# Side-chain swaps in an antibody Fv against a Streptomyces phosphopantetheine-binding protein

The target was a phosphopantetheine-binding protein from Streptomyces.

Target sequence: MDDEPFFRLIIDMLDELQEAPNTVAALSDPVTGPDINLFDAGLLRSLTVVRLLRALEDHFDVRVPVEQYGMEAFFTLRSIREMMMPLLGAGKQADVK

Starting Fv, numbered sequentially along each chain: VH: QVQLQESGPGLVKPSQTLSLTCTVSGGSISDSDYAWSWIRQPPGKGLEWIGVIDKNGKTYYSPSLKSRVSISWDTSKNQFSLKLSSVTPADTAVYYCARVAIINLVKWLDYWGQGTMVTVSS VL: QSALTQPPSVSGTPGQSVTISCAGANNIYYEYAIVSWYQQLPGTAPKLMIYKNKYRPSGIPDRFSGSKSGNTASLTISGLQAEDEADYYCASFHLSSLTVFGTGTKLTVL

Computed backbone of the complex, before any changes:
Amino acid sequence: MDDEPFFRLIIDMLDELQEAPNTVAALSDPVTGPDINLFDAGLLRSLTVVRLLRALEDHFDVRVPVEQYGMEAFFTLRSIREMMMPLLGAGKQADVK
Amino acid sequence: QVQLQESGPGLVKPSQTLSLTCTVSGGSISDSDYAWSWIRQPPGKGLEWIGVIDKNGKTYYSPSLKSRVSISWDTSKNQFSLKLSSVTPADTAVYYCARVAIINLVKWLDYWGQGTMVTVSS
Amino acid sequence: QSALTQPPSVSGTPGQSVTISCAGANNIYYEYAIVSWYQQLPGTAPKLMIYKNKYRPSGIPDRFSGSKSGNTASLTISGLQAEDEADYYCASFHLSSLTVFGTGTKLTVL
């Protein structure tokens, strides 16, 4: 299953949250990138998680039920995908905006 | 209300560097809600995105132009600039600057300059 | 294909509706891409008509509407008027390799 386009989208969002250039390059490795801990790598912090969440909701026009997930949902590209995919595939609502 | 105005030479010789400046008025180029972009349109053809400079001074470029393009800014003059090196007649176009509005990392071009024609010819 | 494909031309008569399509490649980037639409009257700079797939900026008449389904966005102009004759471009803006304009559509009002 090729999830590379989804990871590329999230990597681009993370890059925009960074002040310095080229801090997200390691995330592009298809073998190791999806499992890099984003907080340990300094690519997410408590404040920027909220900005990423809002970007995901606006971009995909969905509501993320944050009360059902802990902070660990944001630890890696893979965990973010696992959180988001049910919202995009099975439960997609009609666009009313 | 914000306004953008392109300026620079209308004629550039092949192999030289095309250099344009966009002057922003009615708003600050440092405003964190915005980024600043260059777009071009060859005569009779469609719009082509060139690149953008964001609120942190980071630049992103079209892959087809990345090796020849540089975007920079001077926040004290409220200006941002385009340099395109090693030009050929294929670089002849109307060049536009534009403001990128950003909300939650979603983006669009809300204000455009009027454009300036640049001809690359011997 | 990495470009947004638009029909080269569409036409309509005053009072009718026309729809301009904007199709991306069949992948998740384009399925969820956020599209904006620009009108370019002859000899002028482009003007924003629709952002975030479907919203109108202040001052844009409600006869302009946008929608998106899958990897295809659409601009619909109802109640077509002579002044709507222009070139129309869609765009997807991501600050990355997926920032592209569509191929452009010339709208002719007959």
């Amino acid at each position: 299953m090729d999830d590379e386009p989804f990871f590329r989208l999230i990597i681009d969002m993370l890059d925009e949250l960074q002040e310095a250039p080229n801090t997200v390059a390691a995330l592009s490795d298809p073998v190791t990138g999806p499992d890099i801990n984003l907080f340990d790598a300094g690519l997410l912090r408590s404040l920027t998680v909220v900005r990423l969440l809002r970007a995901l909701e606006d971009h995909f026009d969905v509501r993320v039920p944050v009360e059902q997930y802990g902070m660990e949902a944001f630890f890696t590209l893979r965990s973010i995908r696992e959180m988001m995919m049910p919202l995009l595939g099975a439960g997609k609502q009609a666009d009313v905006k | 209300q914000v306004q953008l105005q392109e300026s620079g030479p209308g004629l550039v010789k092949p192999s030289q560097t095309l250099s344009l400046t966009c002057t922003v008025s009615g708003g600050s180029i440092s405003d964190s809600d915005y980024a600043w972009s260059w777009i071009r349109q060859p005569p009779g053809k469609g719009l082509e995105w060139i690149g953008v400079i964001d609120k942190n001074g980071k630049t992103y470029y079209s892959p087809s132009l990345k090796s020849r393009v540089s975007i920079s800014w001077d926040t004290s003059k409220n200006q941002f600039s385009l340099k395109l090196s090693s030009v050929t007649p294929a670089d002849t176009a109307v060049y536009y600057c534009a403001r990128v509005a950003i909300i939650n990392l979603v983006k669009w071009l809300d204000y455009w300059g009027q454009g300036t024609m640049v001809t690359v010819s011997s | 294909q990495s470009a947004l494909t638009q029909p080269p031309s569409v036409s309509g008569t005053p009072g009718q509706s026309v729809t301009i399509s904007c199709a991306g490649a069949n992948n998740i980037y384009y399925e969820y891409a956020i599209v904006s639409w620009y009108q370019q009257l002859p000899g002028t700079a482009p003007k924003l008509m629709i952002y975030k797939n479907k919203y109108r900026p202040s001052g844009i008449p409600d006869r302009f509407s946008g929608s998106k389904s899958g990897n295809t966005a659409s601009l619909t102009i109802s109640g077509l008027q002579a002044e709507d004759e222009a070139d129309y471009y869609c765009a997807s803006f991501h600050l990355s390799s997926l920032t592209v304009f569509g191929t452009g559509t010339k709208l002719t009002v007959l």

All structures and effects on binding here were computed predictions, and none was measured.

## The light-chain loops and the tip of CDR-H3

With light-chain Ile28→Thr, Leu95→Trp and Ser96→Trp, the Fv was predicted to bind less tightly than its parent, the starting design. Ile28 had rested against target Pro5 and Phe6, whereas the smaller threonine only grazed Pro5. Trp95 took over Ser96's role of hydrogen bonding to target Asp12, but Leu95's packing against target Glu16 gave way to a glancing touch from Trp96. Thinner packing may explain the result, though no single swap could be blamed, and none was kept.

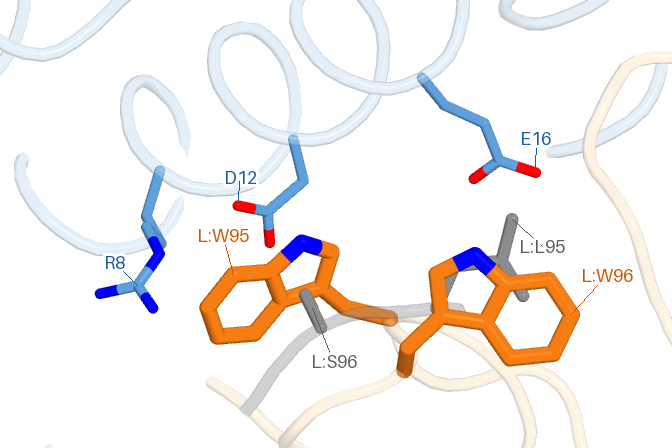
Light-chain Leu95→Trp and Ser96→Trp, with old side chains in gray, new ones in orange and target Arg8, Asp12 and Glu16 in blue. In every panel, a dashed line is a polar contact in that particular model; only those that persist from model to model count as bonds in the text.

Heavy-chain Asn104→Trp was computed to be a strongly affinity-reducing swap. In the parent, this CDR-H3 asparagine lay against target Arg54 and Asp58 and hydrogen bonded to the aspartate. The mutant could not be placed reliably on the target. My reading is that a bulky indole was a poor substitute for a compact amide at this charged spot.

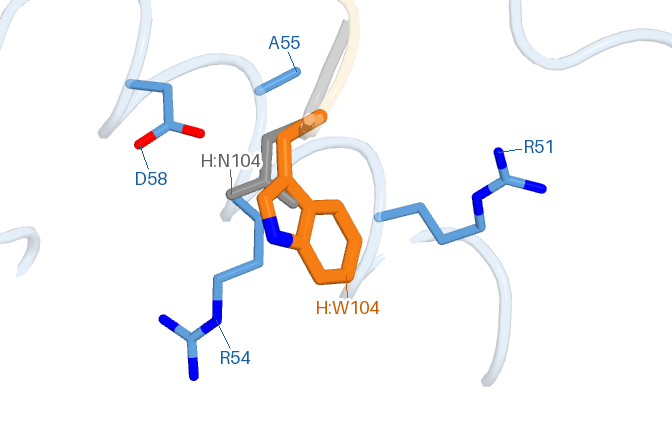
Heavy-chain Asn104→Trp beside target Arg51, Arg54, Ala55 and Asp58.

The mutant with heavy-chain Leu105→Ile and Lys107→Ala was modelled as a far weaker binder. Leu105 had nestled among target Met13, Glu16, Leu17 and Ala55, a largely hydrophobic patch, while Lys107 formed a salt bridge with Glu16. No dependable pose emerged for the mutant. Reshaping the hydrophobic side chain and deleting the charge could each have contributed.

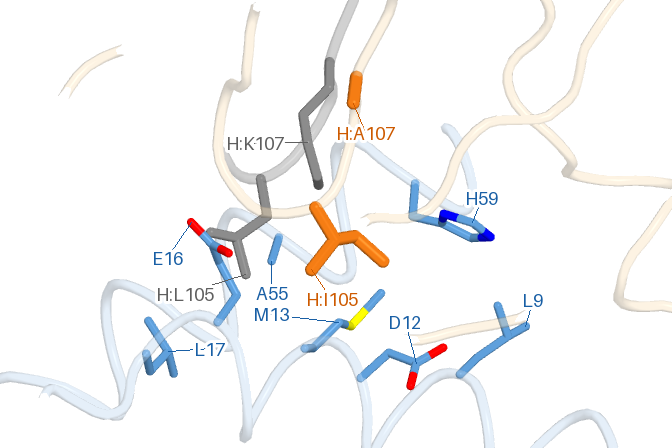
Heavy-chain Leu105→Ile and Lys107→Ala near target Met13, Glu16, Leu17 and Ala55.

With only heavy-chain Leu105→Val in place, the Fv fell far short of the parent in predicted binding, and its position on the target was again uncertain. Lys107 was untouched this time, so a change at 105 was enough by itself. Valine is shorter than leucine and branches nearer the backbone, so it probably could not fill the patch around target Met13 and Leu17.

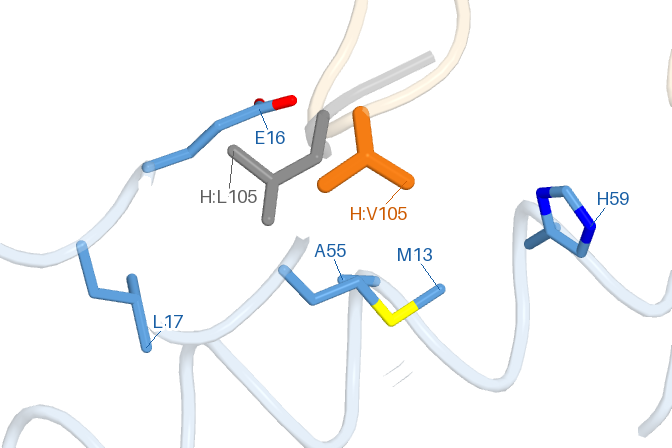
Heavy-chain Leu105→Val among target Met13, Glu16, Leu17, Ala55 and His59.

With heavy-chain Tyr60→His and light-chain Tyr29→Gln, the Fv was predicted to bind about as tightly as before. Tyr60 had only brushed target Asp15 and Glu16, and histidine made no lasting contact. Tyr29 had lain along target Arg8 and Leu9, whereas glutamine just reached Arg8. Elsewhere, heavy-chain Val106 lost its packing against target Asp58, but heavy-chain Lys55 was no longer close to the like-charged target Arg51. Those effects may have cancelled out, and the starting design remained the parent.

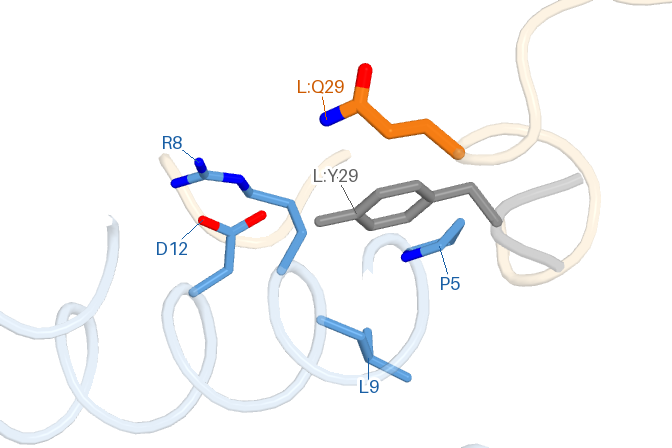
Light-chain Tyr29→Gln beside target Pro5, Arg8, Leu9 and Asp12.

## Around target Pro5 and His59, and along CDR-L3

Light-chain Ile28→Lys, Ile34→Val and Leu95→Gly together were computed to enhance affinity. Lys28 still lay against target Pro5, though no longer Phe6, and Val34 kept the contact with target His59. Gly95 only skimmed target Asp12 and Glu16. Meanwhile, light-chain Tyr32 gained packing against target Pro5 and Phe6 while losing Leu88, and heavy-chain Lys58 lost a hydrogen bond to the target Asp15 backbone and its contact with Ala20. Trimming side chains perhaps let the light-chain loops settle differently, but the swaps were not tested separately. All three went into the new parent.

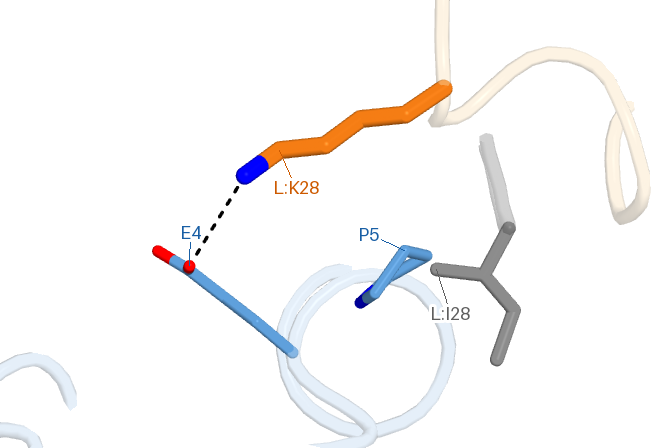
Light-chain Ile28→Lys beside target Glu4 and Pro5.

The mutant combining heavy-chain Val106→Lys with light-chain Lys28→His and Val34→Arg was modelled as a much weaker binder. Both valines had leaned on target His59, Val106 also on Asp58, while Lys28 touched target Pro5. The mutant had no trustworthy pose to inspect. I suspect that long, charged side chains fitted badly where the compact valines had been, even with an aspartate nearby, although His28 may also have mattered.

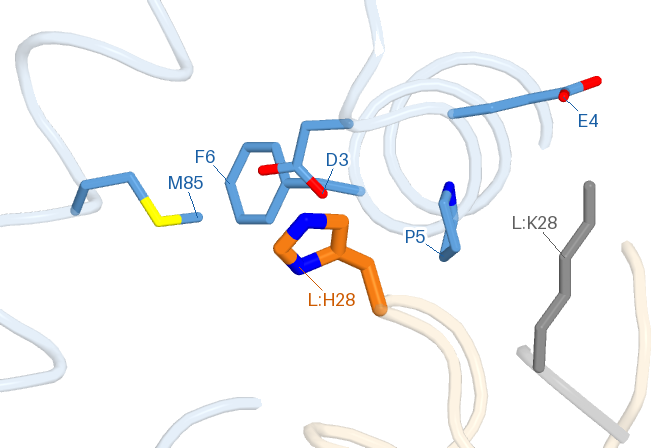
Light-chain Lys28→His with target Asp3, Glu4, Pro5, Phe6 and Met85.

With light-chain Leu98→Pro in place, the Fv roughly matched the parent in predicted binding. Neither residue made steady contact with the target from this CDR-L3 position. The loop seemed to tolerate proline's restricted backbone, but the swap was not adopted.

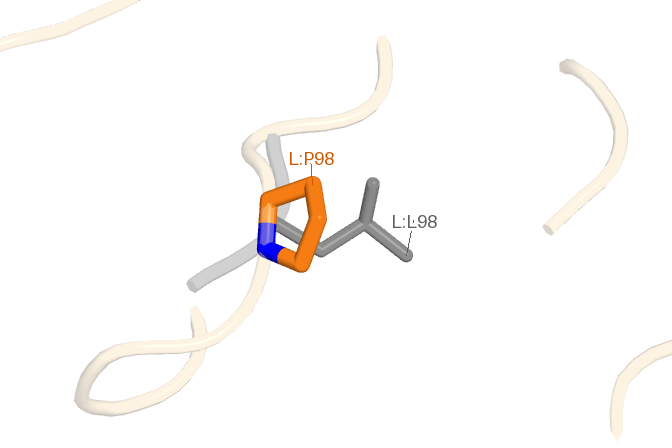
Light-chain Leu98→Pro, with no target residue near enough to draw.

## Around target Glu16 and Asp58

Heavy-chain Lys107→Ser with light-chain Tyr29→Lys was computed to reduce affinity sharply. Serine lost the salt bridge to target Glu16, and Lys29 only grazed target Pro5 where the tyrosine had covered Pro5 and Arg8. The pose shifted and picked up other contacts, including a salt bridge from light-chain Lys52 to target Asp58, but these apparently did not compensate. Losing Tyr29 had been tolerated earlier, so I suspect the missing Lys107, although a new lysine near target Arg8 could also have been unfavorable.

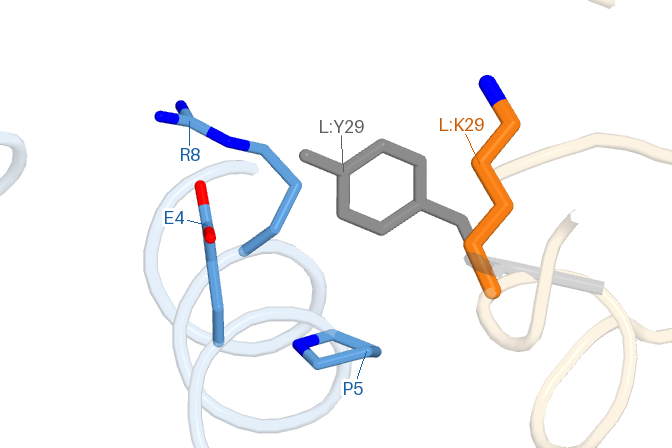
Light-chain Tyr29→Lys beside target Glu4, Pro5 and Arg8.

Heavy-chain Leu105→Val, now made in the updated parent, was modelled as a weaker binder. This time the pose could be read: valine still touched target Met13, Glu16 and Ala55 but no longer reached Leu17. Light-chain His94 gained contacts with target Pro5, Arg8 and Leu9 without making up the difference. That supported the idea that this patch needed leucine's reach.

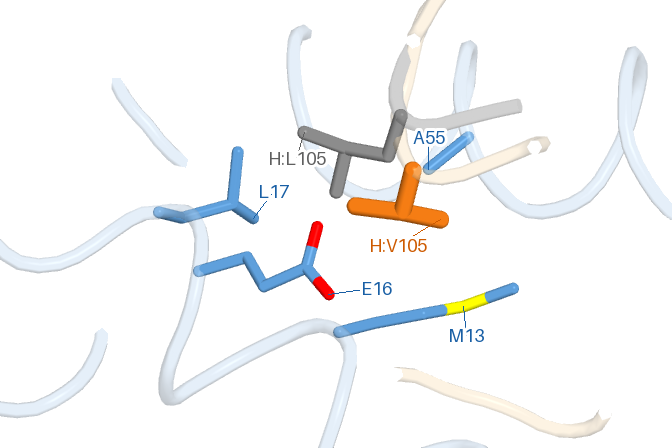
Heavy-chain Leu105→Val among target Met13, Glu16, Leu17 and Ala55.

With heavy-chain Asn104→Thr and light-chain Val34→Ser in place, predicted binding dropped far below the parent's, and no reliable complex emerged. Threonine is polar, but may have been too short to reproduce asparagine's hydrogen bond to target Asp58. Serine offered less nonpolar surface than valine for target His59. Either swap, or both, could have been responsible.

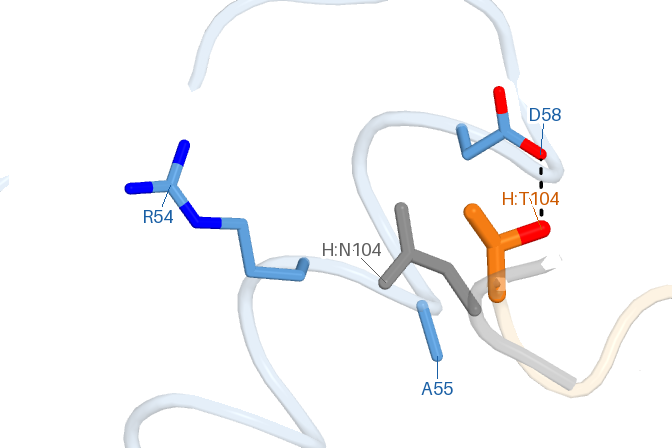
Heavy-chain Asn104→Thr beside target Arg54, Ala55 and Asp58.

## Behind the contacts and at the CDR-L2 edge

With light-chain Tyr30→Phe, the Fv was predicted to bind more tightly. Neither ring made steady contact with the target, but nearby light-chain Tyr32 regained its packing against target Leu88. Removing the hydroxyl may have adjusted how CDR-L1 presented that tyrosine, which would make the benefit indirect. This mutant became the parent.

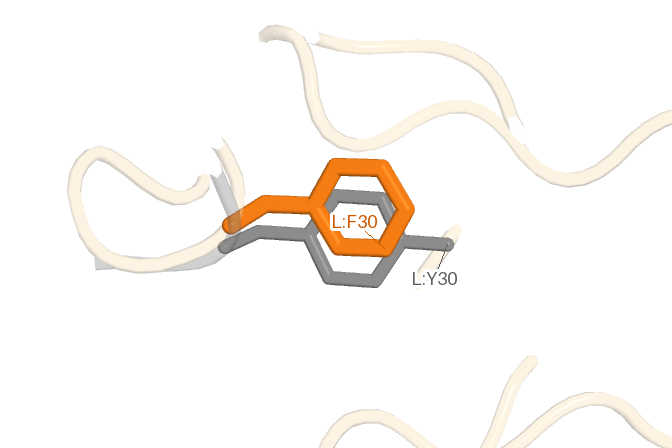
Light-chain Tyr30→Phe, with no target residue close enough to show.

Heavy-chain Leu109→Phe was computed to be roughly affinity-neutral. This CDR-H3 position had no lasting target contact before or after the swap. There was presumably room for a larger hydrophobic residue but nothing to gain from it, and leucine stayed.

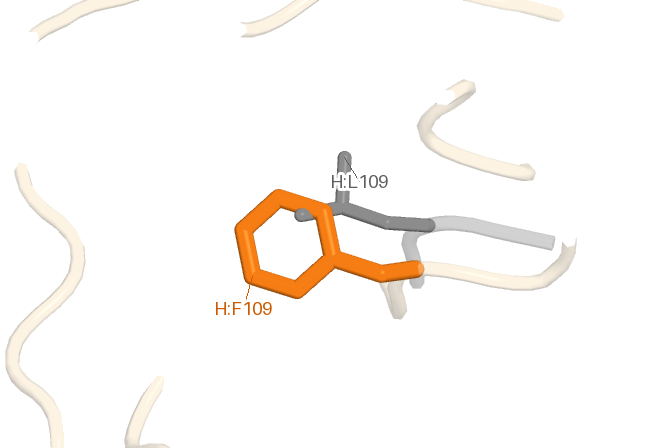
Heavy-chain Leu109→Phe, with no target residue within drawing range.

The mutant with light-chain Ala33→Ile and Tyr55→His was modelled as a far weaker binder. Position 33 only brushed target His59 with either side chain, His55 lost the tyrosine's faint touch on target Asp61, and light-chain Ser96 lost a hydrogen bond to target Glu16. These modest changes did not readily explain so large a drop. Isoleucine might have crowded CDR-L1 next to Tyr32, but that is a guess.

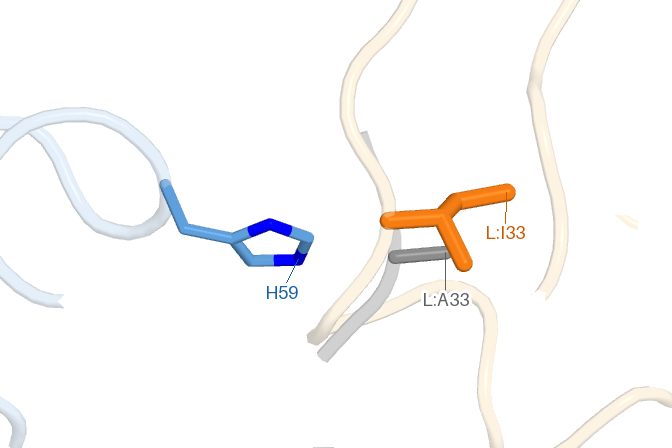
Light-chain Ala33→Ile beside target His59.

With light-chain Tyr55→Lys in place, the Fv was about level with the parent in predicted binding. The slight contact with target Asp61 disappeared, and lysine formed no salt bridge despite its complementary charge. Tyr55 was retained, but its ring seemed dispensable, which cast more suspicion on Ile33 in the preceding mutant.

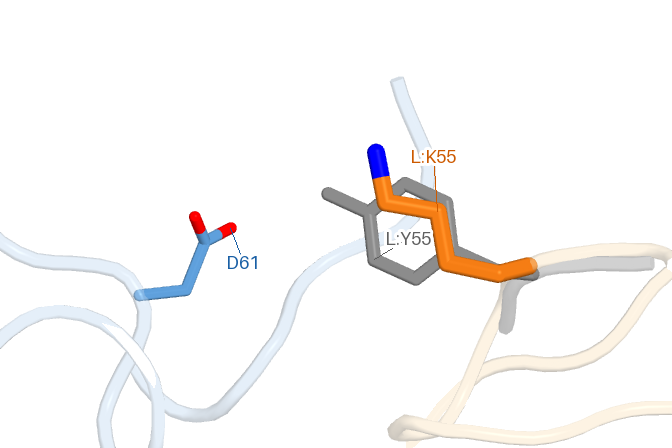
Light-chain Tyr55→Lys beside target Asp61.

## The target's aromatic patch and the flanks of CDR-L3

With heavy-chain Lys58→Phe and light-chain Tyr32→Phe and His94→Val, the Fv was predicted to bind far less tightly. Phe58 lay against target Ala20 and Pro21 but gave up the lysine's salt bridge to Asp15. Phe32 kept target Pro5, Phe6 and Phe60, along with its backbone hydrogen bond to His59, yet lost Met85 and Leu88. His94 had hydrogen bonded to the target Pro5 backbone and packed against Arg8 and Leu9, whereas valine merely grazed Asp12. All three sites lost something, so the blame could not be apportioned.

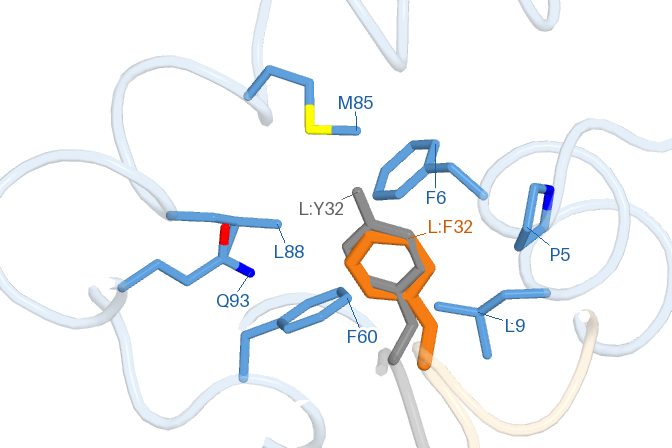
Light-chain Tyr32→Phe among target Pro5, Phe6, Phe60, Met85 and Leu88.

Light-chain Leu98→Pro with Thr99→Val was computed to be an affinity-enhancing change. Neither position held a steady target contact before or after. Elsewhere, light-chain Lys28 gained a salt bridge and Tyr29 a hydrogen bond to target Glu4, and heavy-chain Lys58 gained a hydrogen bond to target Asn22, while light-chain Ser96 lost its bond to target Glu16. Proline alone had been neutral in an earlier parent, so Val99 or the pairing may have reshaped CDR-L3 and subtly reseated the Fv. Both swaps were carried forward.

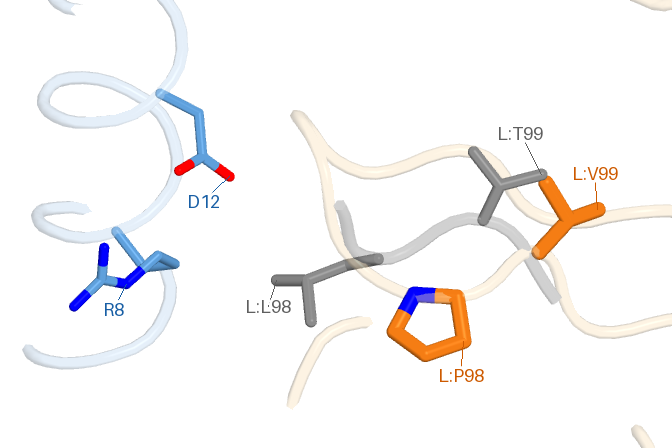
Light-chain Leu98→Pro and Thr99→Val with target Arg8 and Asp12.

The mutant with heavy-chain Ile102→Val and light-chain Phe93→Leu was modelled as a weaker binder. Ile102 had just touched target Glu16, and Phe93 target His59, and the smaller replacements lost both contacts. Hydrogen bonds also shuffled: heavy-chain Lys58 left target Asn22 for the backbone of Asp15 and Gln18, and light-chain His94 lost its bond to the target Pro5 backbone. The larger residues may have been supporting their loops, and both were retained.

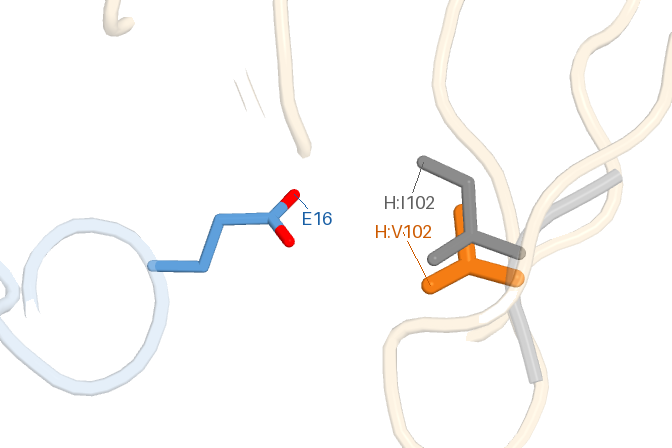
Heavy-chain Ile102→Val beside target Glu16.

## The interface as a whole

The best design carried light-chain Ile28→Lys, Tyr30→Phe, Ile34→Val, Leu95→Gly, Leu98→Pro and Thr99→Val, with the heavy chain unchanged. It was predicted to bind far better than the starting Fv, and its interface was modelled with confidence.

Final Fv: VH: QVQLQESGPGLVKPSQTLSLTCTVSGGSISDSDYAWSWIRQPPGKGLEWIGVIDKNGKTYYSPSLKSRVSISWDTSKNQFSLKLSSVTPADTAVYYCARVAIINLVKWLDYWGQGTMVTVSS VL: QSALTQPPSVSGTPGQSVTISCAGANNKYFEYAVVSWYQQLPGTAPKLMIYKNKYRPSGIPDRFSGSKSGNTASLTISGLQAEDEADYYCASFHGSSPVVFGTGTKLTVL

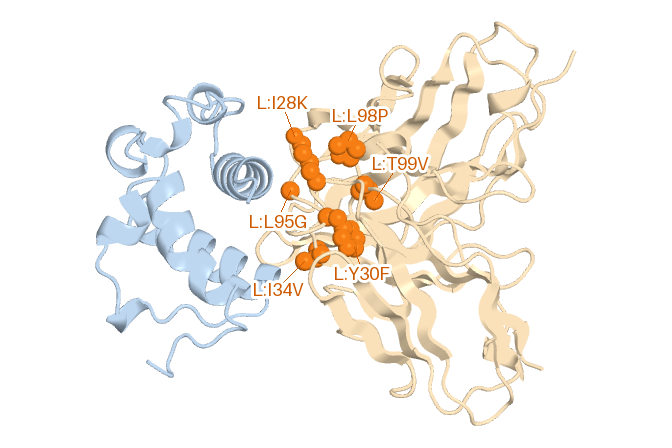
The whole final complex, with the target in pale blue, the Fv in pale orange and side chains that differ from the start as orange spheres.

On the heavy chain, the predictions favored the original CDR-H3 tip. That meant a compact amide at 104 to hydrogen bond with target Asp58, leucine at 105 to reach target Met13, Leu17 and Ala55, a small hydrophobic residue at 106 against target Asp58 and His59, and lysine at 107 for target Glu16. Single swaps backed the first two, while the case for 106, 107 and the polar contacts of heavy-chain Lys58 rested on combined mutants.

On the light chain, they favored tyrosine at 32 across target Pro5, Phe6, Phe60, Met85 and Leu88, a compact nonpolar residue at 34 against target His59, and histidine at 94 beside target Arg8 and Leu9, again judging from combined mutants. Lysines at 28, 52 and 54 met the acidic target residues Glu4, Asp58 and Asp61, respectively.

The predictions argued against resizing heavy-chain 104, shortening 105, giving up the salt bridge to target Glu16, or placing long charged side chains near target His59. They favored preserving those contacts and tuning the light-chain loops around them, including positions such as 30, 98 and 99 that made no steady contact with the target themselves.